# Mutating a nanobody against a Rothia DUF3145 family protein

The target was a DUF3145 family protein from Rothia: MNTTSGIIFVHCVSAALKPHVQWTCESALEEKLNIRWKPQPTREGTWCANIPWKGPAGTSTKVSSALYKLQNLWFEVTEHGTASTDSSRLMHTPSLGLFHIHTDRAGNFVLTEEHIKRAYEVAGNNPERLYQQFSLALGEAWDAELEPLRAAHDLSSVTVIPHFR

The starting nanobody, numbered sequentially along its chain, was: QVQLVETGGGLVQPGGSLRLSCTASGFTFGYYSDNWVRQAPGKGLEWLSRIREDGSDPKYADSVKGRFTISRDNAKNTLYLQMNSLQPDDTAVYFCARVERRGRYSLDSSISWGQGTQVTVSS

A model of the two together, with the target as the first chain:
């Protein structure tokens, strides 16, 4: 079995759900975790964390499916590709649910031939509908909801400003 | 690489207002957002607000919603934070930070920081 790795980004979770996230991730990964929680300042009383993982290809889907069952959880999971699988990313918001896409090695989203064919089929000769189909395929609605949480999450993980030492 | 410089800090009485500026020089390749972060004495960093590079979609921490307003003047390459109804617990060093990403949706980011500007709210 090819092993790979990635990161579970928990962007926003209530204090009450923190233990449930930990138990869910430990069960899905079959290992104990030491999760380092930081405040998520965009929503008072919520927390964020980065959880690195190693495991077989498909672990990102397993973890995401388990976390999806929890309520009011904003998260993303990345998975590096293997010799036989592409890199991928899952994004979740409570309002939109799970979104999955393949990525290149730099993390850019990759649309397949099937995404492109479907966009043309749905849009017909209407350019605005075509734009909307590409926005959907690229997960732009999920991105719009997650990006403010990501920015605050990135900055909450900084403990020392380099030139301030 | 980009260099960020904050100005506009100082001493203000409770209930007062200040406007901070952050001027960027140099270039940022790729996608970015500009952010305000503060650090109160003896405390960790607290994210306050961010705005996209085109001036759209401002977001705020709950602690400052309704009192602080983020904006950009792209002609001057300057980020602003208008701070109203200041209280003693707003006393901190305020930093601007630019979070850059290679792709719009990339989770890998790099952060450029300004030097910080002191804001003190006291009688």
């Amino acid at each position: 079995m090819n092993t790979t790795s990635g990161i579970i980004f928990v962007h926003c979770v209530s204090a009450a759900l923190k233990p449930h996230v930990q138990w869910t991730c430990e069960s899905a990964l079959e290992e104990k975790l030491n999760i380092r929680w930081k405040p998520q300042p965009t929503r008072e009383g919520t927390w964020c964390a980065n959880i690195p993982w190693k495991g077989p290809a498909g672990t990102s889907t397993k973890v995401s499916s388990a976390l999806y069952k929890l309520q009011n959880l904003w998260f993303e999971v990345t998975e590096h590709g293997t010799a036989s699988t592409d890199s991928s990313r899952l994004m979740h918001t409570p309002s939109l649910g799970l979104f999955h896409i393949h990525t290149d090695r730099a993390g850019n989203f990759v649309l397949t031939e099937e995404h492109i064919k479907r966009a043309y089929e749905v849009a017909g000769n209407n350019p605005e509908r075509l734009y909307q189909q590409f926005s959907l395929a690229l997960g732009e609605a999920w991105d719009a909801e997650l990006e403010p949480l990501r920015a605050a999450h990135d900055l909450s993980s900084v403990t020392v400003i380099p030139h301030f030492r | 690489q980009v260099q960020l410089v904050e100005t506009g800090g100082g001493l203000v009485q409770p209930g007062g207002s200040l406007r901070l500026s952050c001027t960027a020089s140099g270039f940022t390749f790729g996608y970015y957002s500009d952010n305000w972060v503060r650090q109160a004495p003896g405390k960790g960093l607290e994210w306050l607000s961010r705005i996209r590079e085109d001036g759209s979609d401002p977001k705020y921490a709950d602690s400052v919603k309704g009192r602080f307003t983020i904006s950009r003047d792209n002609a001057k390459n300057t980020l602003y934070l208008q701070m109203n109804s200041l209280q003693p617990d707003d006393t901190a060093v305020y930093f601007c930070a630019r979070v850059e990403r290679r792709g719009r949706y990339s989770l890998d980011s790099s952060i450029s920081w300004g030097q910080g500007t002191q804001v003190t709210v006291s009688s």

All structures and binding outcomes described here were computed, and none was measured.

## 1. A97V

The first mutation, A97V, replaced a CDR3 alanine that grazed target Leu155. The mutant was predicted to bind worse than the starting design. It yielded no reliable pose, so the cause remained unclear.

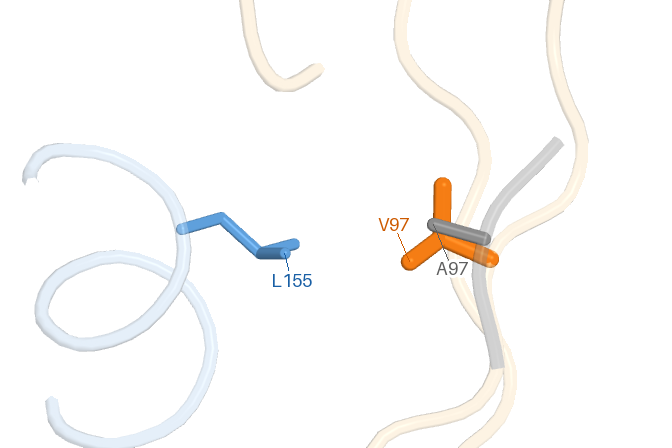
A97V beside target Leu155, with the old side chain in gray, the new one in orange and the target in blue. Only one of the repeated predictions is pictured each time, with dashes for its possible hydrogen bonds; the description keeps to bonds found in a majority of the models.

## 2. L107W

L107W changed a CDR3 leucine that rested against target Phe9, Arg89 and Arg150. Predicted affinity decreased. The complex could not be modelled with confidence, although tryptophan may simply have been too bulky for the site.

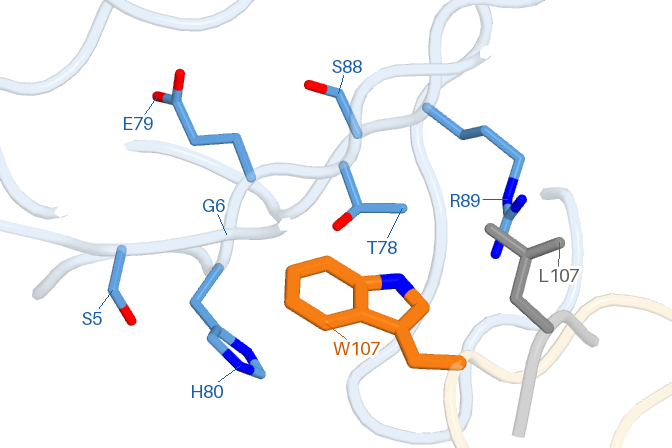
L107W with target residues including Thr78, His80 and Arg89.

## 3. R50P and V99I

R50P replaced a CDR2 arginine lying against target Pro148, while V99I enlarged a CDR3 valine touching target Leu155. Together they left predicted binding about the same, and neither was kept.

Pro50 still met target Pro148, and Ile99 reached Ala151 as well as Leu155. Target Glu140 traded its contacts with binder Tyr105 for a salt bridge with binder Arg104, so gains and losses may have cancelled.

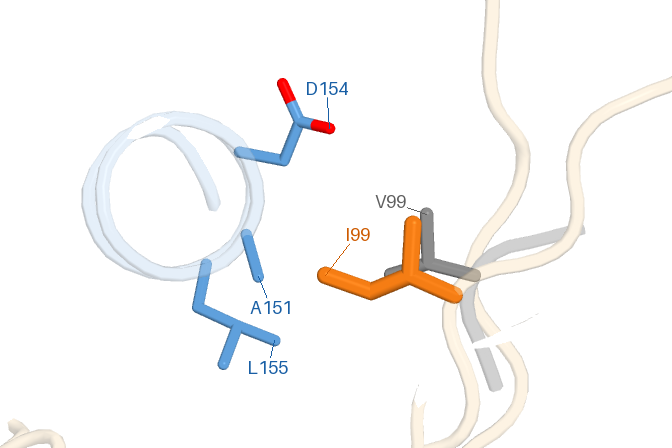
V99I with target Ala151, Asp154 and Leu155.

## 4. L107K

L107K put a positive charge where the binder's leucine met target Phe9, Arg89 and Arg150. This mutant scored below the starting design. No dependable pose emerged, but a lysine would plausibly be unwelcome between two arginines.

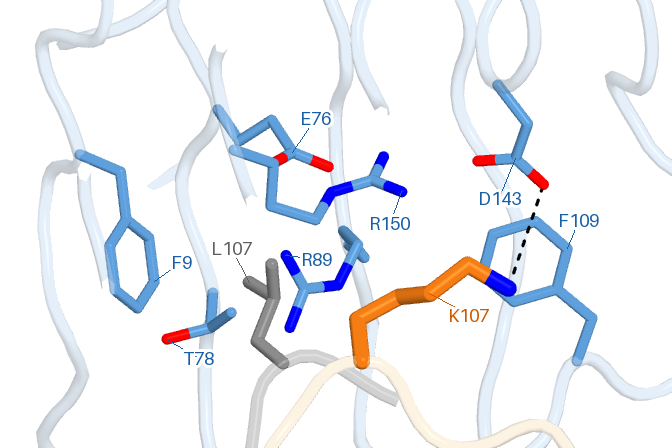
L107K amid target residues including Phe9, Arg89 and Arg150.

## 5. S106W

Ser106 in CDR3 lightly touched target Arg89, Ala106 and Gly107. Mutating it, S106W, was predicted to diminish binding. The pose was too uncertain to interpret, though the large ring might have displaced the loop.

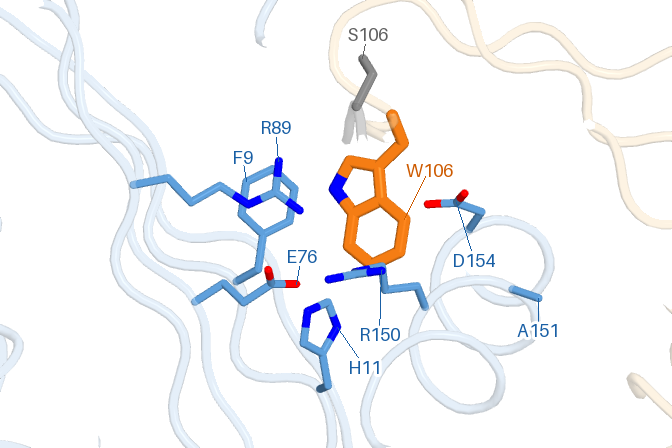
S106W laid onto the earlier design's pose, with target residues including Phe9, Arg89 and Arg150.

## 6. L107M

L107M offered target Phe9, Arg89 and Arg150 a flexible, unbranched side chain in place of leucine. It ranked worse than the starting design, again without a trustworthy pose. Since methionine is also nonpolar, hydrophobicity alone was apparently not enough here.

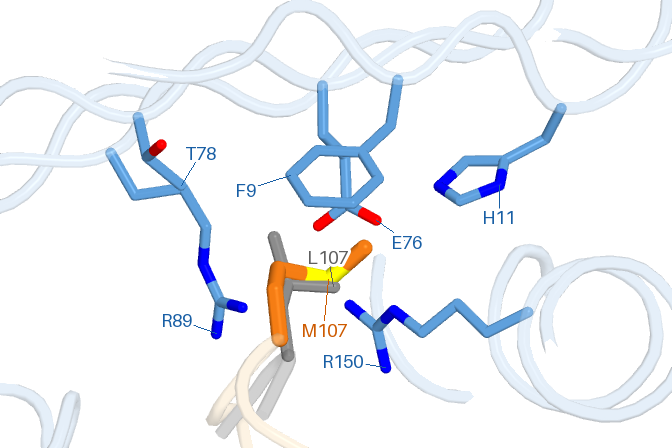
L107M with target residues including Phe9, Thr78 and Arg89.

## 7. R104S

R104S removed a CDR3 arginine that had no consistent contact with the target. Predicted affinity increased, making this the best design so far.

Ser104 only brushed target Asp143, and binder Tyr105 lost its hydrogen bond to target Glu140. The contacts did not explain the gain.

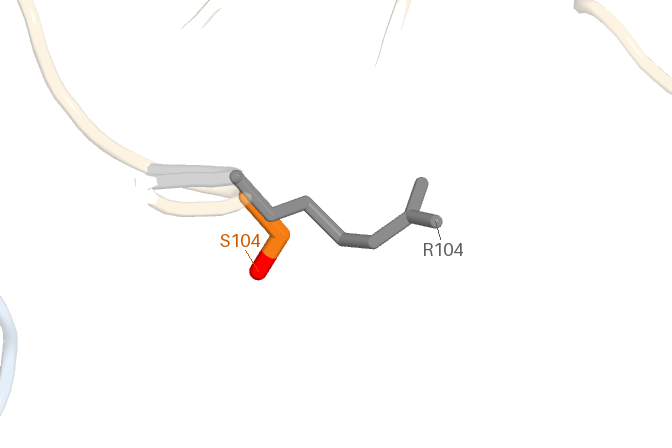
R104S, with no target residue near enough to draw.

## 8. R50I and L107I

On the R104S background, R50I replaced the arginine against target Pro148, and L107I the leucine against target Phe9, Arg89 and Arg150. The pair was predicted to boost binding, and both were carried forward.

Ile50 kept the Pro148 contact, whereas Ile107 only skimmed target Thr78 and Arg89. Binder Arg101 also settled against target Arg150. A nonpolar neighbor may have suited the proline ring, but neither mutation could be credited alone.

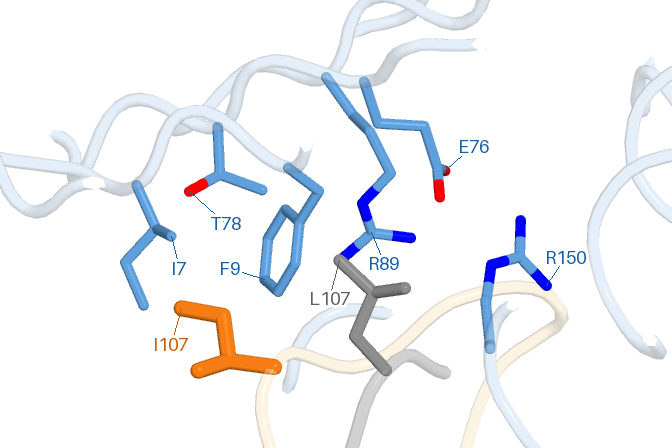
L107I with target residues including Phe9, Thr78, Arg89 and Arg150.

## 9. S104F

S104F placed an aromatic ring where the binder's serine brushed target Asp143. The mutant ranked level with the best design so far, and serine stayed. Phe104 made the same marginal contact, suggesting that this position had little to pack against.

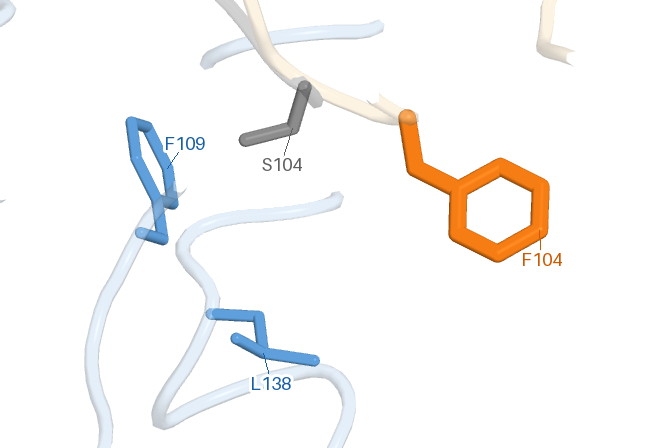
S104F with target Phe109 and Leu138.

## 10. I50Y

Binder Ile50 sat against target Pro148 alone. With I50Y, the nanobody was predicted to bind better and became the best design so far.

Tyr50 spread across target Glu147, Pro148 and Ala151, and binder Ala97 now packed against target Leu155. The broad ring probably covered this turn of helix more fully than isoleucine could.

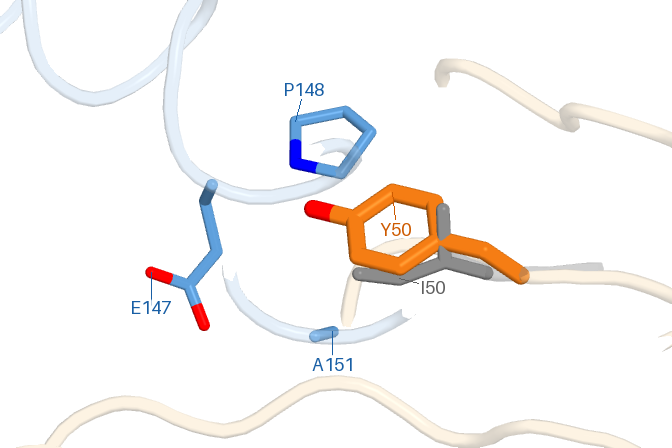
I50Y with target Glu147, Pro148 and Ala151.

## 11. Y50R

Y50R restored the original arginine in place of the ring covering target Glu147, Pro148 and Ala151. Predicted affinity decreased sharply.

Arg50 formed a salt bridge with Glu147 and still touched Pro148, but no longer covered Ala151. Target Asp154 also lost its salt bridge with binder Arg101 and its hydrogen bond with binder Ser109. The new charge pair apparently could not repay those losses.

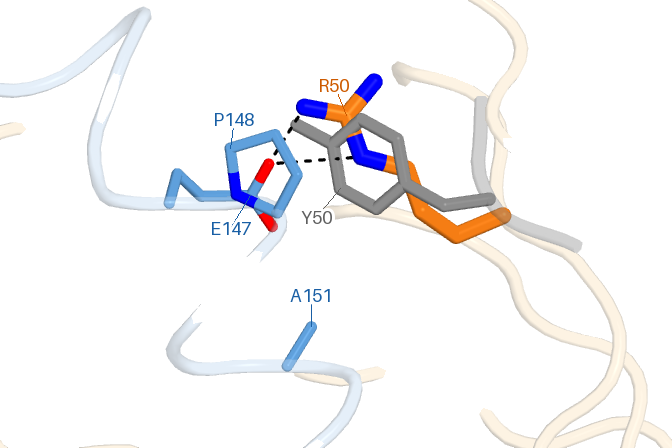
Y50R beside target Glu147, Pro148 and Ala151.

## 12. Y105S

Y105S trimmed a CDR3 tyrosine that leaned on target Asp143 and hydrogen-bonded through its backbone to target Arg89. Predicted binding was essentially unchanged, and tyrosine was retained.

Ser105 made only glancing contacts with target Arg89, Ala106, Gly107 and Asn108, so the tyrosine's interactions seemed dispensable.

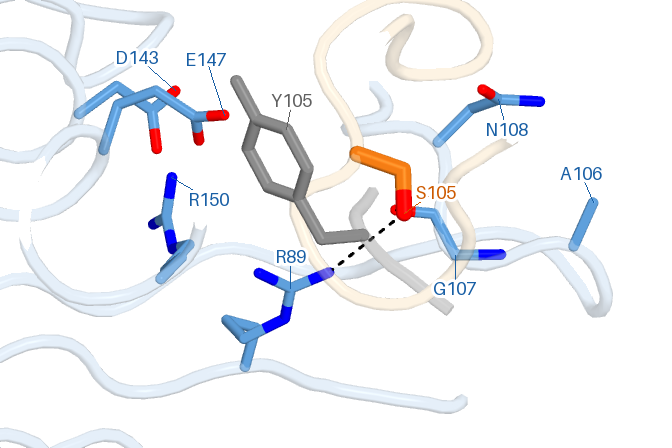
Y105S with target residues including Arg89, Asn108 and Asp143.

## 13. S33T

S33T added a methyl group to a CDR1 serine just within reach of target Glu147 and Ala151. The mutant scored below the best design so far. Thr33 touched the same residues just as lightly, leaving the decline unexplained.

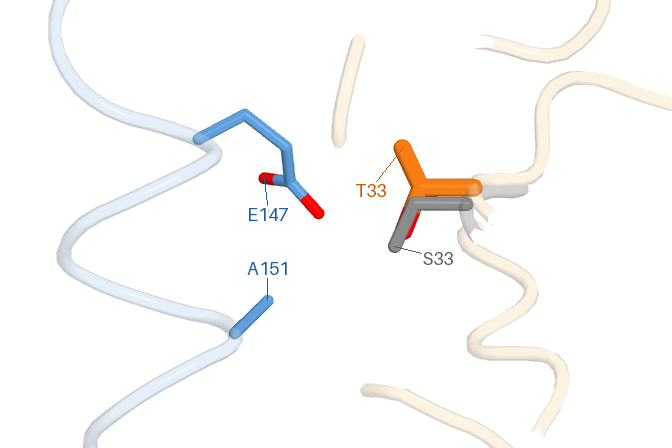
S33T with target Glu147 and Ala151.

## 14. Y50N

Y50N substituted a short amide for the binder's ring over target Glu147, Pro148 and Ala151. This mutant was predicted to bind far worse.

Asn50 touched Pro148 and hydrogen-bonded to its backbone but left the other two uncovered, which probably cost more than the bond gained. Hydrogen bonds from binder Asp62 to target Glu44 and from binder Tyr105 to target Arg89 also disappeared.

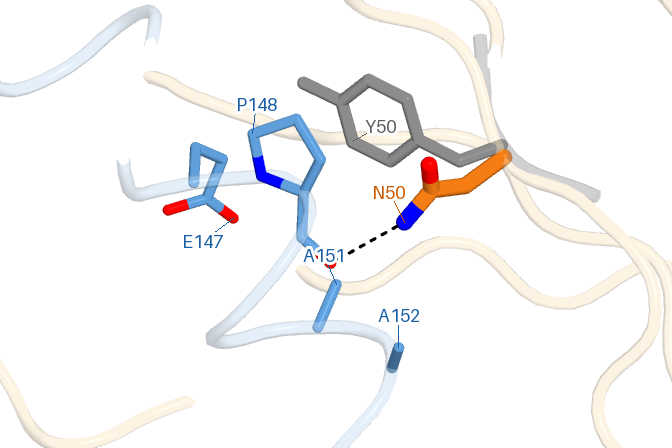
Y50N with target Glu147, Pro148, Ala151 and Ala152.

## 15. S109N

Ser109 in CDR3 hydrogen-bonded to target Asp154. The mutation S109N made no appreciable difference to predicted affinity and was not adopted. Asn109 bonded to the same aspartate, suggesting that either small donor would serve.

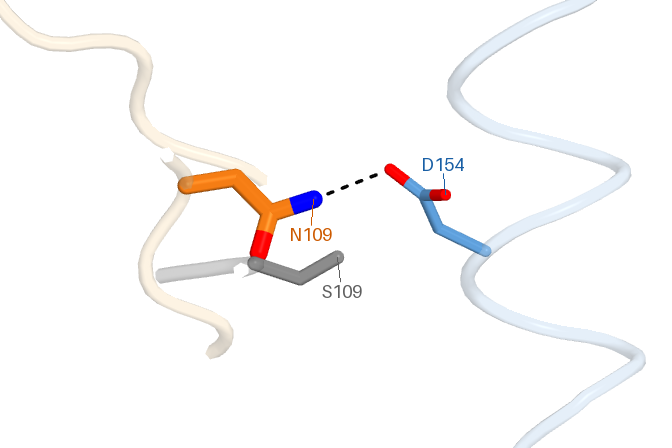
S109N beside target Asp154.

## 16. S33D

S33D introduced a carboxylate where the binder's serine grazed target Glu147 and Ala151. It was predicted to diminish binding greatly.

Asp33 lay close to the likewise negative Glu147, and binder Ser109 lost its hydrogen bond to target Asp154. Repulsion probably contributed, although the decline with neutral threonine suggested that size or shape mattered too.

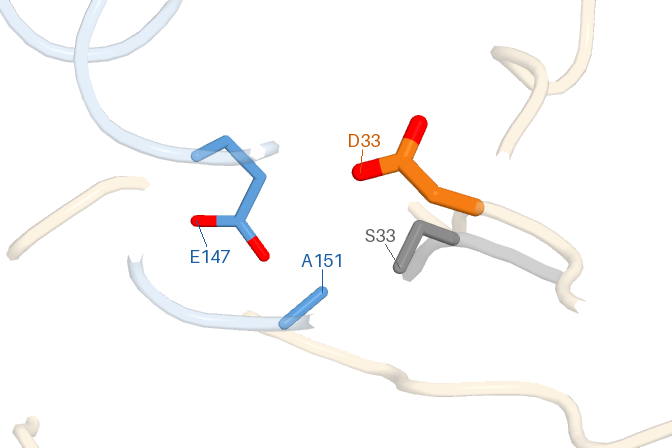
S33D with target Glu147 and Ala151.

## 17. Y50F

Y50F removed only the hydroxyl from the tyrosine lying on target Glu147, Pro148 and Ala151. The mutant ranked about equal to the best design so far, which kept its tyrosine. Phe50 preserved the packing, pointing to the ring as the useful feature.

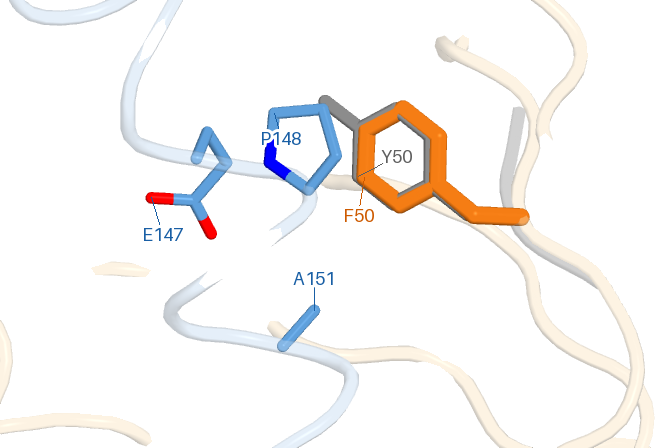
Y50F with target Glu147, Pro148 and Ala151.

## 18. N35L

N35L replaced a CDR1 asparagine that rested against target Leu155. The mutant ranked far worse.

Leu35 still met Leu155, but binder Trp47 lost its packing with target Ala152, and binder Asp62 lost both packing and a hydrogen bond with target Glu44. The leucine may have shifted how the neighboring framework sat on the target.

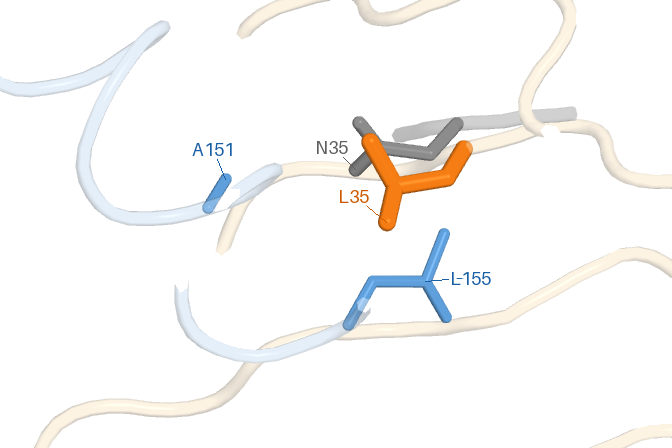
N35L with target Ala151 and Leu155.

## The final design and what the target wants

The best design overall came from mutant 10 and carried R50Y, R104S and L107I relative to the start: QVQLVETGGGLVQPGGSLRLSCTASGFTFGYYSDNWVRQAPGKGLEWLSYIREDGSDPKYADSVKGRFTISRDNAKNTLYLQMNSLQPDDTAVYFCARVERRGSYSIDSSISWGQGTQVTVSS

It was predicted to bind far better than the starting nanobody, and its interface was modelled with confidence.

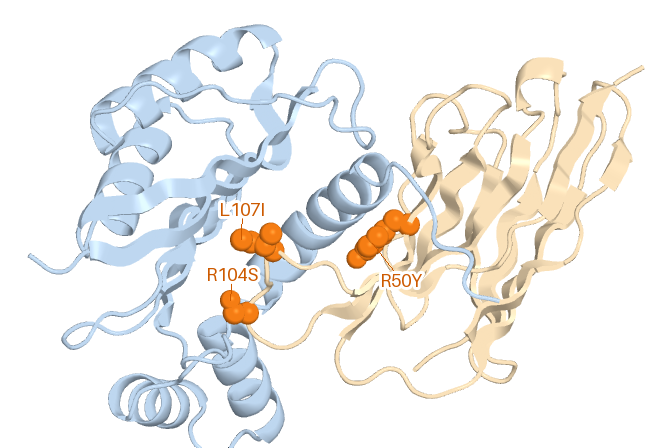
The final complex, with the target in pale blue, the binder in pale orange and the side chains changed from the start as orange spheres.

The predictions favored, most clearly, an aromatic ring at binder position 50 covering target Glu147, Pro148 and Ala151. Tyrosine and phenylalanine served equally and isoleucine less well, while arginine and asparagine ranked far worse despite making polar bonds.

Target Leu155 centered a largely hydrophobic patch, contacted by binder Asn35, Val37, Trp47, Ala97, Val99, Ile111 and Trp113. Binder Leu45, Phe95 and Trp113 extended this packing to target Ile161, though the framework positions were never varied. More nonpolar bulk was no sure gain here, as the predictions preferred Asn35 to leucine and Ala97 to valine.

The target's acidic Glu147 and Asp154 were met by salt bridges from binder Arg101, and Asp154 also accepted a hydrogen bond from serine or asparagine at binder position 109. Nearby, the predictions favored a small, neutral serine at binder position 33 and strongly disfavored aspartate.

At binder position 107, which packed against target Phe9 in the final model, the favored designs carried branched aliphatic leucine or isoleucine. Tryptophan, lysine and methionine there were all predicted to diminish binding, as was tryptophan at 106. Binder positions 104 and 105 were more forgiving: serine or phenylalanine served in place of the less favorable Arg104, and position 105 did not appear to need its ring.